An arginine stands on a helix of the target, its long, charged side chain one turn from a small hydrophobic valine. Together with a nearby strand and several loops, they form the binding site on this SnoaL-like domain-containing protein from Actinomycetes.

Target sequence: MTDAVTDAPTQQTAEAEVTAVVVAMYRALGDRAAFDAHLHPEITIWESDADALLHGLTALDELRDVRRERGADGPAPTSVGPEEIRADVWGDVAVVRYLLRATFPAPTADERFRVTDVLRREQTWRIVHHHAEKLA

The binder is a 91-residue minibinder with an N-terminal loop and three helices.

Starting sequence: GSSGFSVDYFSDEEEKIFARFQREFAALLEKFLREYAAAKKKGDKKKMEEVRAKYEKEVAELKAKNHKEFEEFRKKNPELSVAGKKARKRQ

Folding the sequences together gives this model.
Amino acid sequence: MTDAVTDAPTQQTAEAEVTAVVVAMYRALGDRAAFDAHLHPEITIWESDADALLHGLTALDELRDVRRERGADGPAPTSVGPEEIRADVWGDVAVVRYLLRATFPAPTADERFRVTDVLRREQTWRIVHHHAEKLA
Amino acid sequence: GSSGFSVDYFSDEEEKIFARFQREFAALLEKFLREYAAAKKKGDKKKMEEVRAKYEKEVAELKAKNHKEFEEFRKKNPELSVAGKKARKRQ
């Protein structure tokens, strides 16, 4: 009888962990505090509809506040979720790529985005960079 | 539109409806990811296709349910929609 070898997390386990972060983050969309728990405080963001790189959660909140006051130019989405998630992990750094689909009330068509998230593991995995590009 | 990071889409009431739908969608996605990964580990391509097809059908059904619930809410509460608020402010 031999004991099982105790190892560092496997590649498959680490890939599952970072995938779960992205899924849990979008599950919490609509709750700013719960969503942002997955973001590093110093996150950088290239949002699909902004030209400038956002730096940190404070800048993100300022943009959100401005947009809430102004309102959206169209209907709000009915769901937002990732599809075709691909995770690659190298030690404490990960890249997760996915298509993001936003659905809307008829007759408004779905919107799709290519997303790349870079994550770093400190105590937990958190997103340090988010890049979204809207598909035609 | 945006990926959701930089916009706050909803009134308080709409946020509750949206959050419930997001939880239901996430549950379907989590199930799909588990079943797909298990089939992929076994190399069972037929099962992978079956799991994906079931997921797609369930998502389509959930989207229809969600759209109907939002449509009904907006009919009953037109003053709470973002579009309605924006139109009134522009007088």

All structures and binding effects described here are computed, and none is measured. Each mutant is built on the template, meaning the best design so far, and compared with it. Substitutions are always in the binder.

## Mutant 1: F18L

F18, on the binder's first helix, rests against target L29, T78, S79 and V80. What happens when leucine takes its place?

Result: Computed binding goes down sharply, and the mutant has no reliable placement on the target. Leucine is still hydrophobic, so the size and flat shape of the ring probably matter.

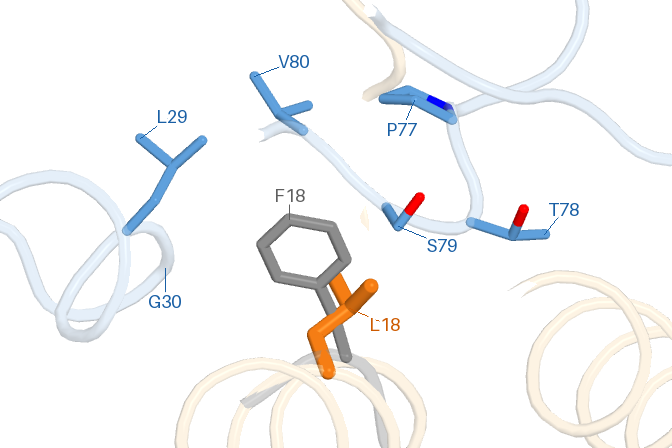
F18L laid onto the template's pose near target L29 and T78 to V80, with the old side chain gray, the new one orange and target residues blue. Only one of the repeated predictions is pictured each time, with dashes for its possible hydrogen bonds; the text follows the consensus of the predictions, so the two can differ.

## Mutant 2: E30V

Binder E30, also on the first helix, touches target V23 and forms a salt bridge with target R27, the arginine beside that valine. How does a valine fare at binder position 30?

Result: The mutant comes out far behind in the prediction, with an uncertain binding mode. Short, uncharged valine cannot pair with arginine, which is the likely cost.

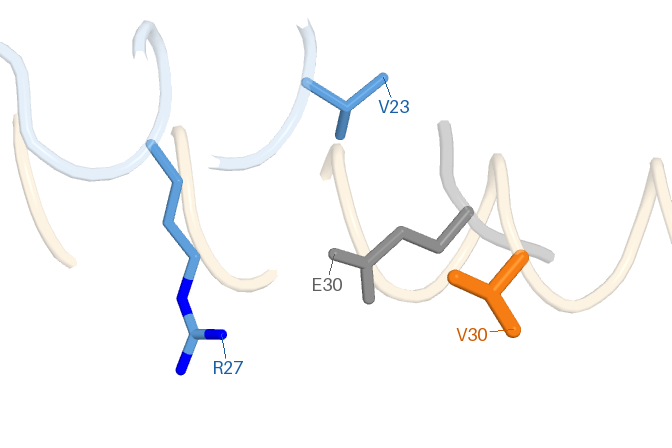
E30V beside target V23 and R27.

## Mutant 3: A26T

Binder A26 lies one helical turn from E30, against target R27. What does the larger, polar threonine do here?

Result: Predicted binding is about the same. T26 touches both V23 and R27 of the target, while binder F70 loses contact with target T78. The gain and loss may offset each other. The template keeps alanine.

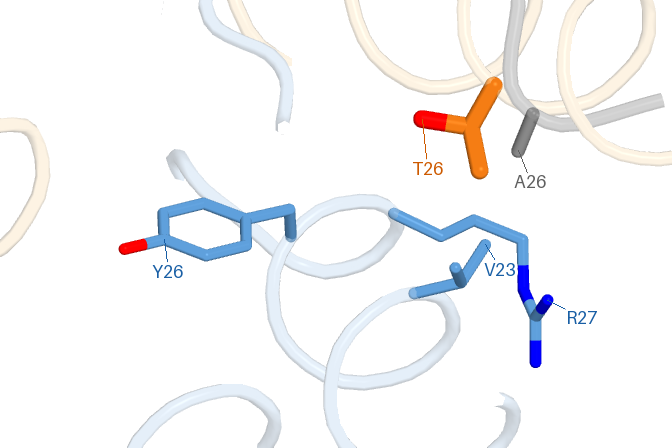
A26T with target V23, Y26 and R27.

## Mutant 4: F25R, L29K, K63N, H67A

On the binder's first helix, F25 touches target G81 and P82, and L29 touches target V23. On its second, K63 sits near the like charge of target R101, while H67 hydrogen-bonds to target T78 and leans on target P105. What do these substitutions do together?

Result: The mutant comes out level in the prediction and is not kept. The binder shifts, and R25 hydrogen-bonds to the backbone of target T78 and touches target S79. K29 has no lasting contact, and N63 and A67 only graze target T78. New salt bridges, from binder D8 to target R67 and binder E15 to target R32, may compensate for the lost packing.

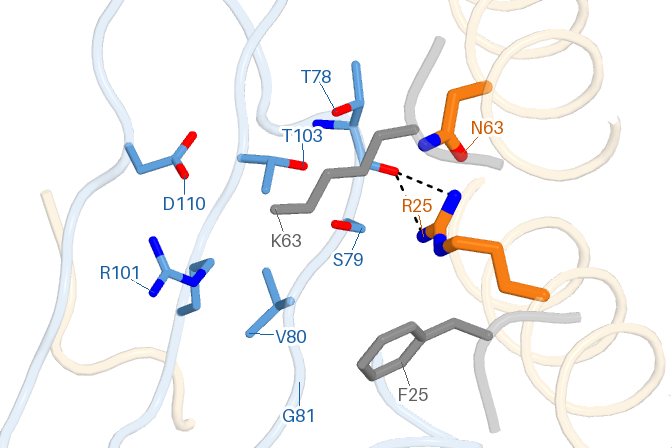
F25R and K63N with target T78 to G81, R101, T103 and D110.

## Mutant 5: Q22M

From the first helix, binder Q22 hydrogen-bonds to the backbone of target Y26 and V80 and touches target R27. How does methionine, of similar size, compare?

Result: Q22M is predicted to impair binding severely, and no dependable complex emerges. Glutamine's amide links the target's helix and strand, a job that nonpolar methionine probably cannot do.

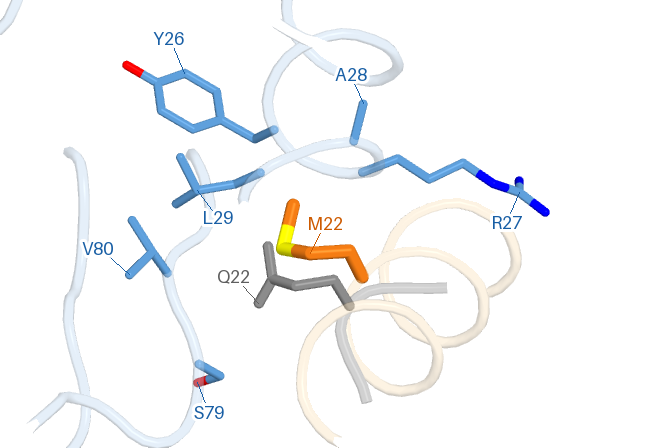
Q22M laid onto the template's pose near target Y26, R27 and V80.

## Mutant 6: L29F

Binder L29 makes a hydrophobic contact with target V23. What is the effect of an aromatic ring here?

Result: The substitution is predicted to destabilize the complex greatly, leaving its geometry unresolved. The rigid ring may not fit, whereas the flexible lysine of mutant 4 could turn away.

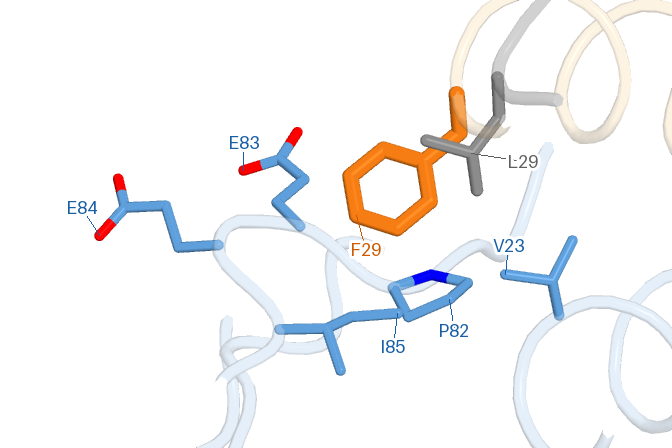
L29F with target V23 and P82 to I85.

## Mutant 7: S6A, F18W, Q22M, R23V

Binder S6, in the N-terminal loop, hydrogen-bonds to target E47 and R67. On the binder's first helix, F18 covers the target strand, Q22 bonds to target backbone, and R23 lies against target R27. What follows when all four change?

Result: Computed binding goes far down, with no trustworthy pose. Q22M alone has a large effect and could account for this, so the other substitutions cannot be judged individually.

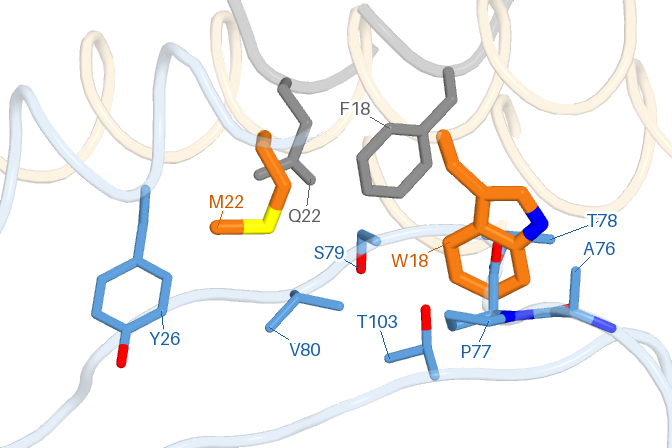
F18W and Q22M laid onto the template's pose near target Y26 and A76 to V80.

## Mutant 8: A26E

Binder A26 presents only a methyl group to target R27. What happens with a negatively charged glutamate next to that arginine?

Result: A26E falls far behind in the prediction and cannot be placed with confidence. Since threonine is tolerated, glutamate may be too long for the space, or its charge may be buried without a well-positioned partner.

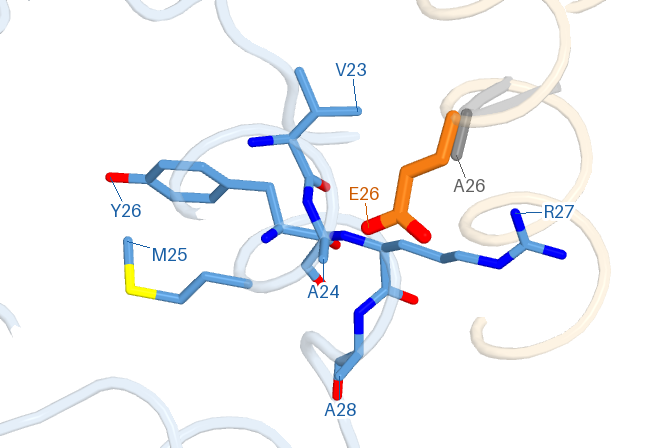
A26E laid onto the template's pose beside target V23 to A28.

## Mutant 9: L33E

Binder L33, farther along the first helix, only brushes target T19 and V23. Does changing it to glutamate matter?

Result: Computed binding goes down, and the pose becomes uncertain. Such light contacts do not readily explain this, though a charge may be unwelcome at the edge of a hydrophobic patch.

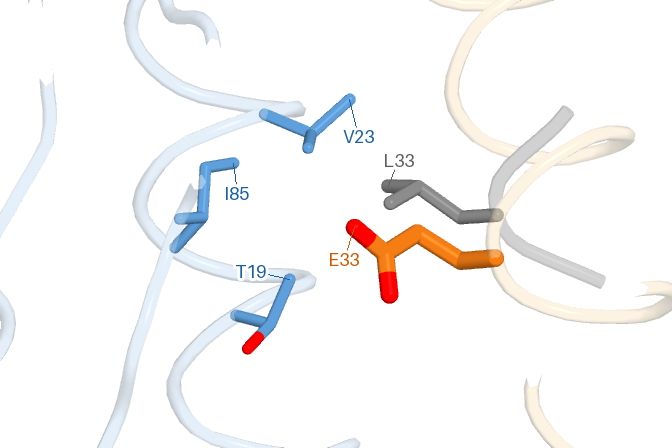
L33E with target T19, V23 and I85.

## Mutant 10: F5N

In the binder's N-terminal loop, F5 nestles among target M25, Y26, F35, L39 and H130, and its backbone hydrogen-bonds to target R64. What does a small, polar asparagine do?

Result: Predicted binding hardly changes, and F5 stays in the template. N5 hydrogen-bonds to target R67, and binder D8 gains a salt bridge to the same arginine, while the loop's tip loses contacts with target E47 and S48. The loop seems able to trade one set of contacts for another.

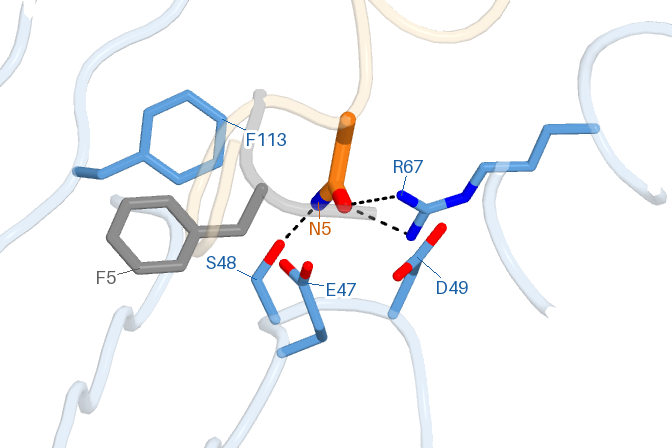
F5N, with the old binder laid onto the new pose, near target E47 to D49, R67 and F113.

## Mutant 11: F70W

Binder F70, on the second helix, sits against target T78. How does the larger tryptophan compare?

Result: F70W is predicted to improve binding greatly, and this mutant becomes the template. W70 still lies on target T78. Elsewhere, binder D8 gains contacts with target R64 and R68, and binder E15 with target G30, while some others lapse, including binder F18 with target V80. The broader ring may seat the binder better, although the local contact alone does not explain so large an effect.

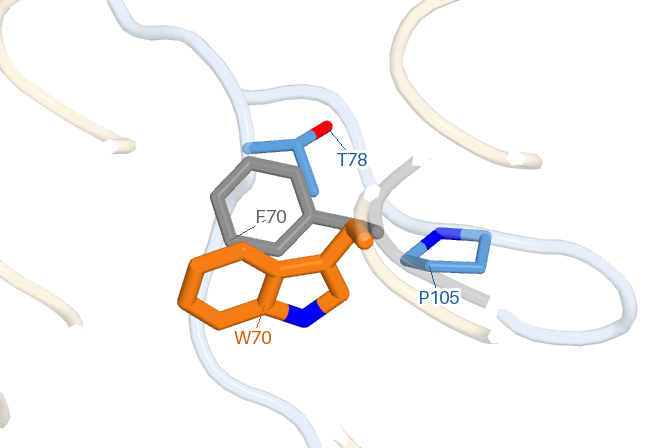
F70W with target T78 and P105.

## Mutant 12: E15Q

In the new template, E15 on the binder's first helix touches target G30 and forms a salt bridge with target R68. What happens when glutamine keeps the shape without the charge?

Result: The mutant comes out behind in the prediction. Q15 scarcely reaches target G30, and the binder's N-terminal loop rearranges its contacts. The missing salt bridge is a plausible cause, at least in this pose.

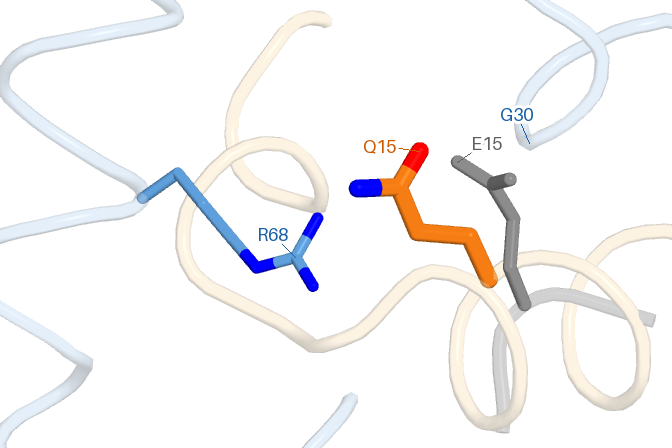
E15Q with target G30 and R68.

## Mutant 13: H67A

Binder H67 now hydrogen-bonds to target T78 and fits against target T78, F104 and P105. What does alanine do as the only substitution?

Result: H67A is predicted to destabilize the complex. A67 makes no persistent contact, so the lost hydrogen bond and packing are probably responsible. In mutant 4, the accompanying substitutions and shifted pose may have masked this cost.

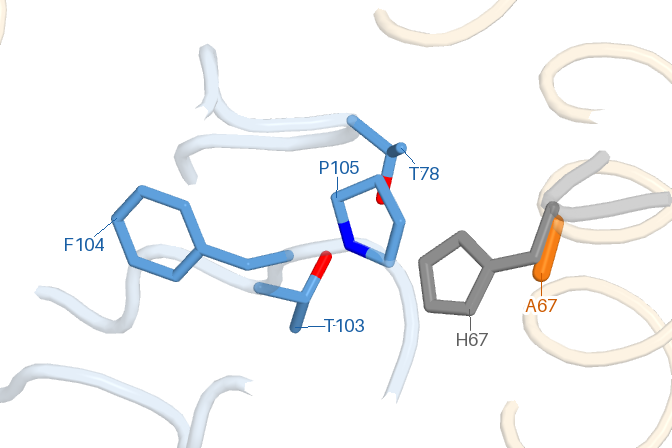
H67A with target T78 and T103 to P105.

## Mutant 14: E15Q, F25H, K63N, R74Y

In the template, binder E15 pairs with target R68, and binder F25 touches target S79. On the binder's second helix, K63 touches target T103 and forms a salt bridge with target D110, while R74 has no regular partner on the target. How does this combination fare?

Result: Computed binding goes up, and all four substitutions join F70W in the template. The pose shifts. H25 keeps the contact with target S79, while Q15, N63 and Y74 only skim the target, Y74 at target A76. Binder V7 now meets target P77, and binder D8 gains a salt bridge with target R64. The benefit may come from this repositioning, but no single substitution can be credited, and E15Q alone is predicted to impair binding.

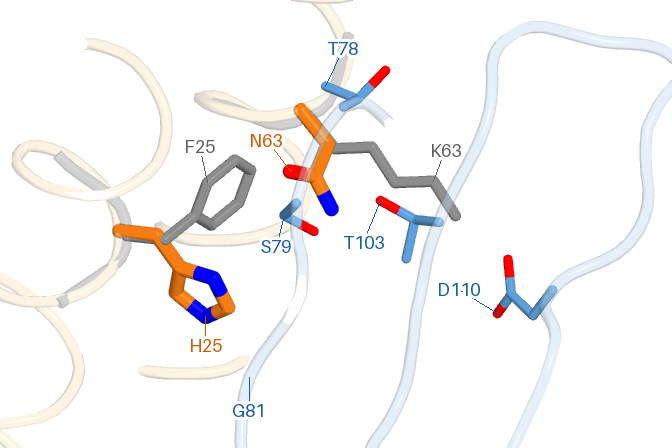
K63N and F25H with target T78, S79, G81, T103 and D110.

## Mutant 15: L29G

Binder L29 now contacts both V23 and P82 of the target. What happens with glycine, which has no side chain?

Result: L29G is predicted to impair binding. G29 holds no stable contact, and binder R23 loses touch with target R27, among other changes. Lost hydrophobic packing and glycine's tendency to loosen helices may both contribute.

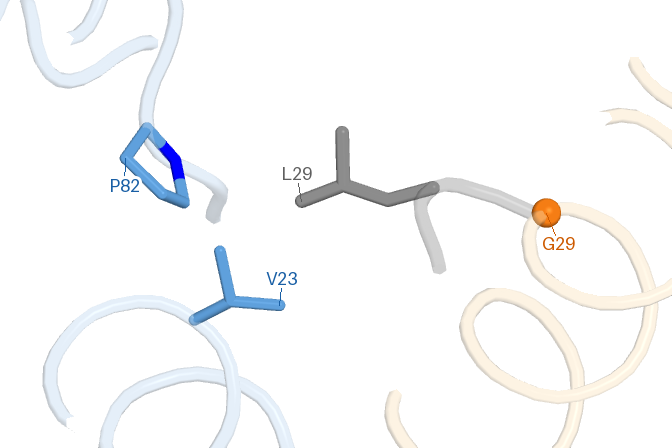
L29G with target V23 and P82.

## Mutant 16: Y9W

Binder Y9, in the N-terminal loop, lies along target R67, G71 and A72. What does tryptophan do in its place?

Result: Computed binding holds roughly steady, so the template keeps tyrosine. W9 touches the same target residues, suggesting that either ring serves this surface.

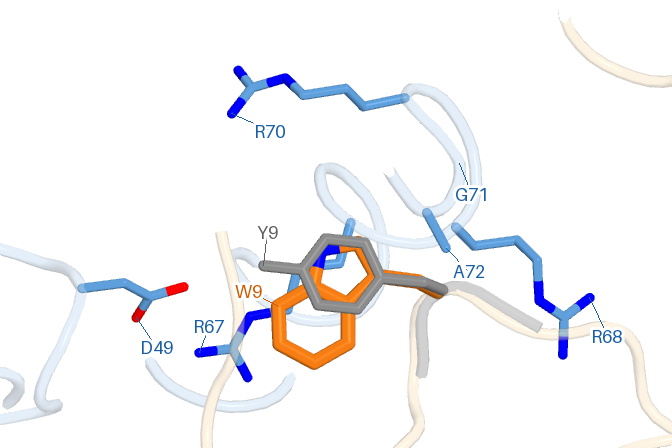
Y9W with target R67, G71, A72 and their neighbors.

## What this target wants from a binder

The best design overall is mutant 14, which carries E15Q, F25H, K63N, F70W and R74Y and comes out far ahead of the start in the prediction.

Final sequence: GSSGFSVDYFSDEEQKIFARFQREHAALLEKFLREYAAAKKKGDKKKMEEVRAKYEKEVAELNAKNHKEWEEFYKKNPELSVAGKKARKRQ

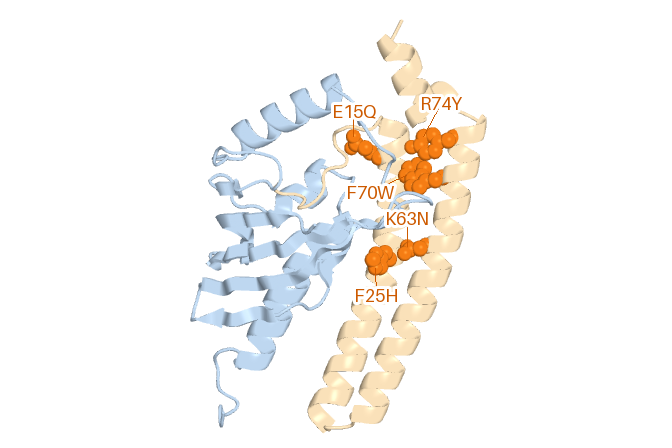
The whole final complex, with the target pale blue, the binder pale orange and side chains that differ from the start as orange spheres.

The predictions favor a first helix closely matched to the target's helix and strand. That means phenylalanine at binder position 18 against target L29 and T78 to V80, glutamine at 22 to bond with the backbone of target Y26 and V80, and glutamate at 30 to pair with target R27. Binder position 26 suits a small residue, alanine or threonine, and leucine suits 29 and 33, near target V23.

On the second helix, they favor histidine at 67 and tryptophan at 70, both against target T78 and P105. In the final model, W70 also hydrogen-bonds to the backbone of target P77. The N-terminal loop appears more forgiving, accepting asparagine at 5 or tryptophan at 9.

The predictions argue against leucine at 18, methionine at 22, valine at 30, glutamate at 26 or 33, and phenylalanine or glycine at 29. E15Q and H67A are each disfavored alone but tolerated in a combination, so they are best judged with the substitutions that accompany them.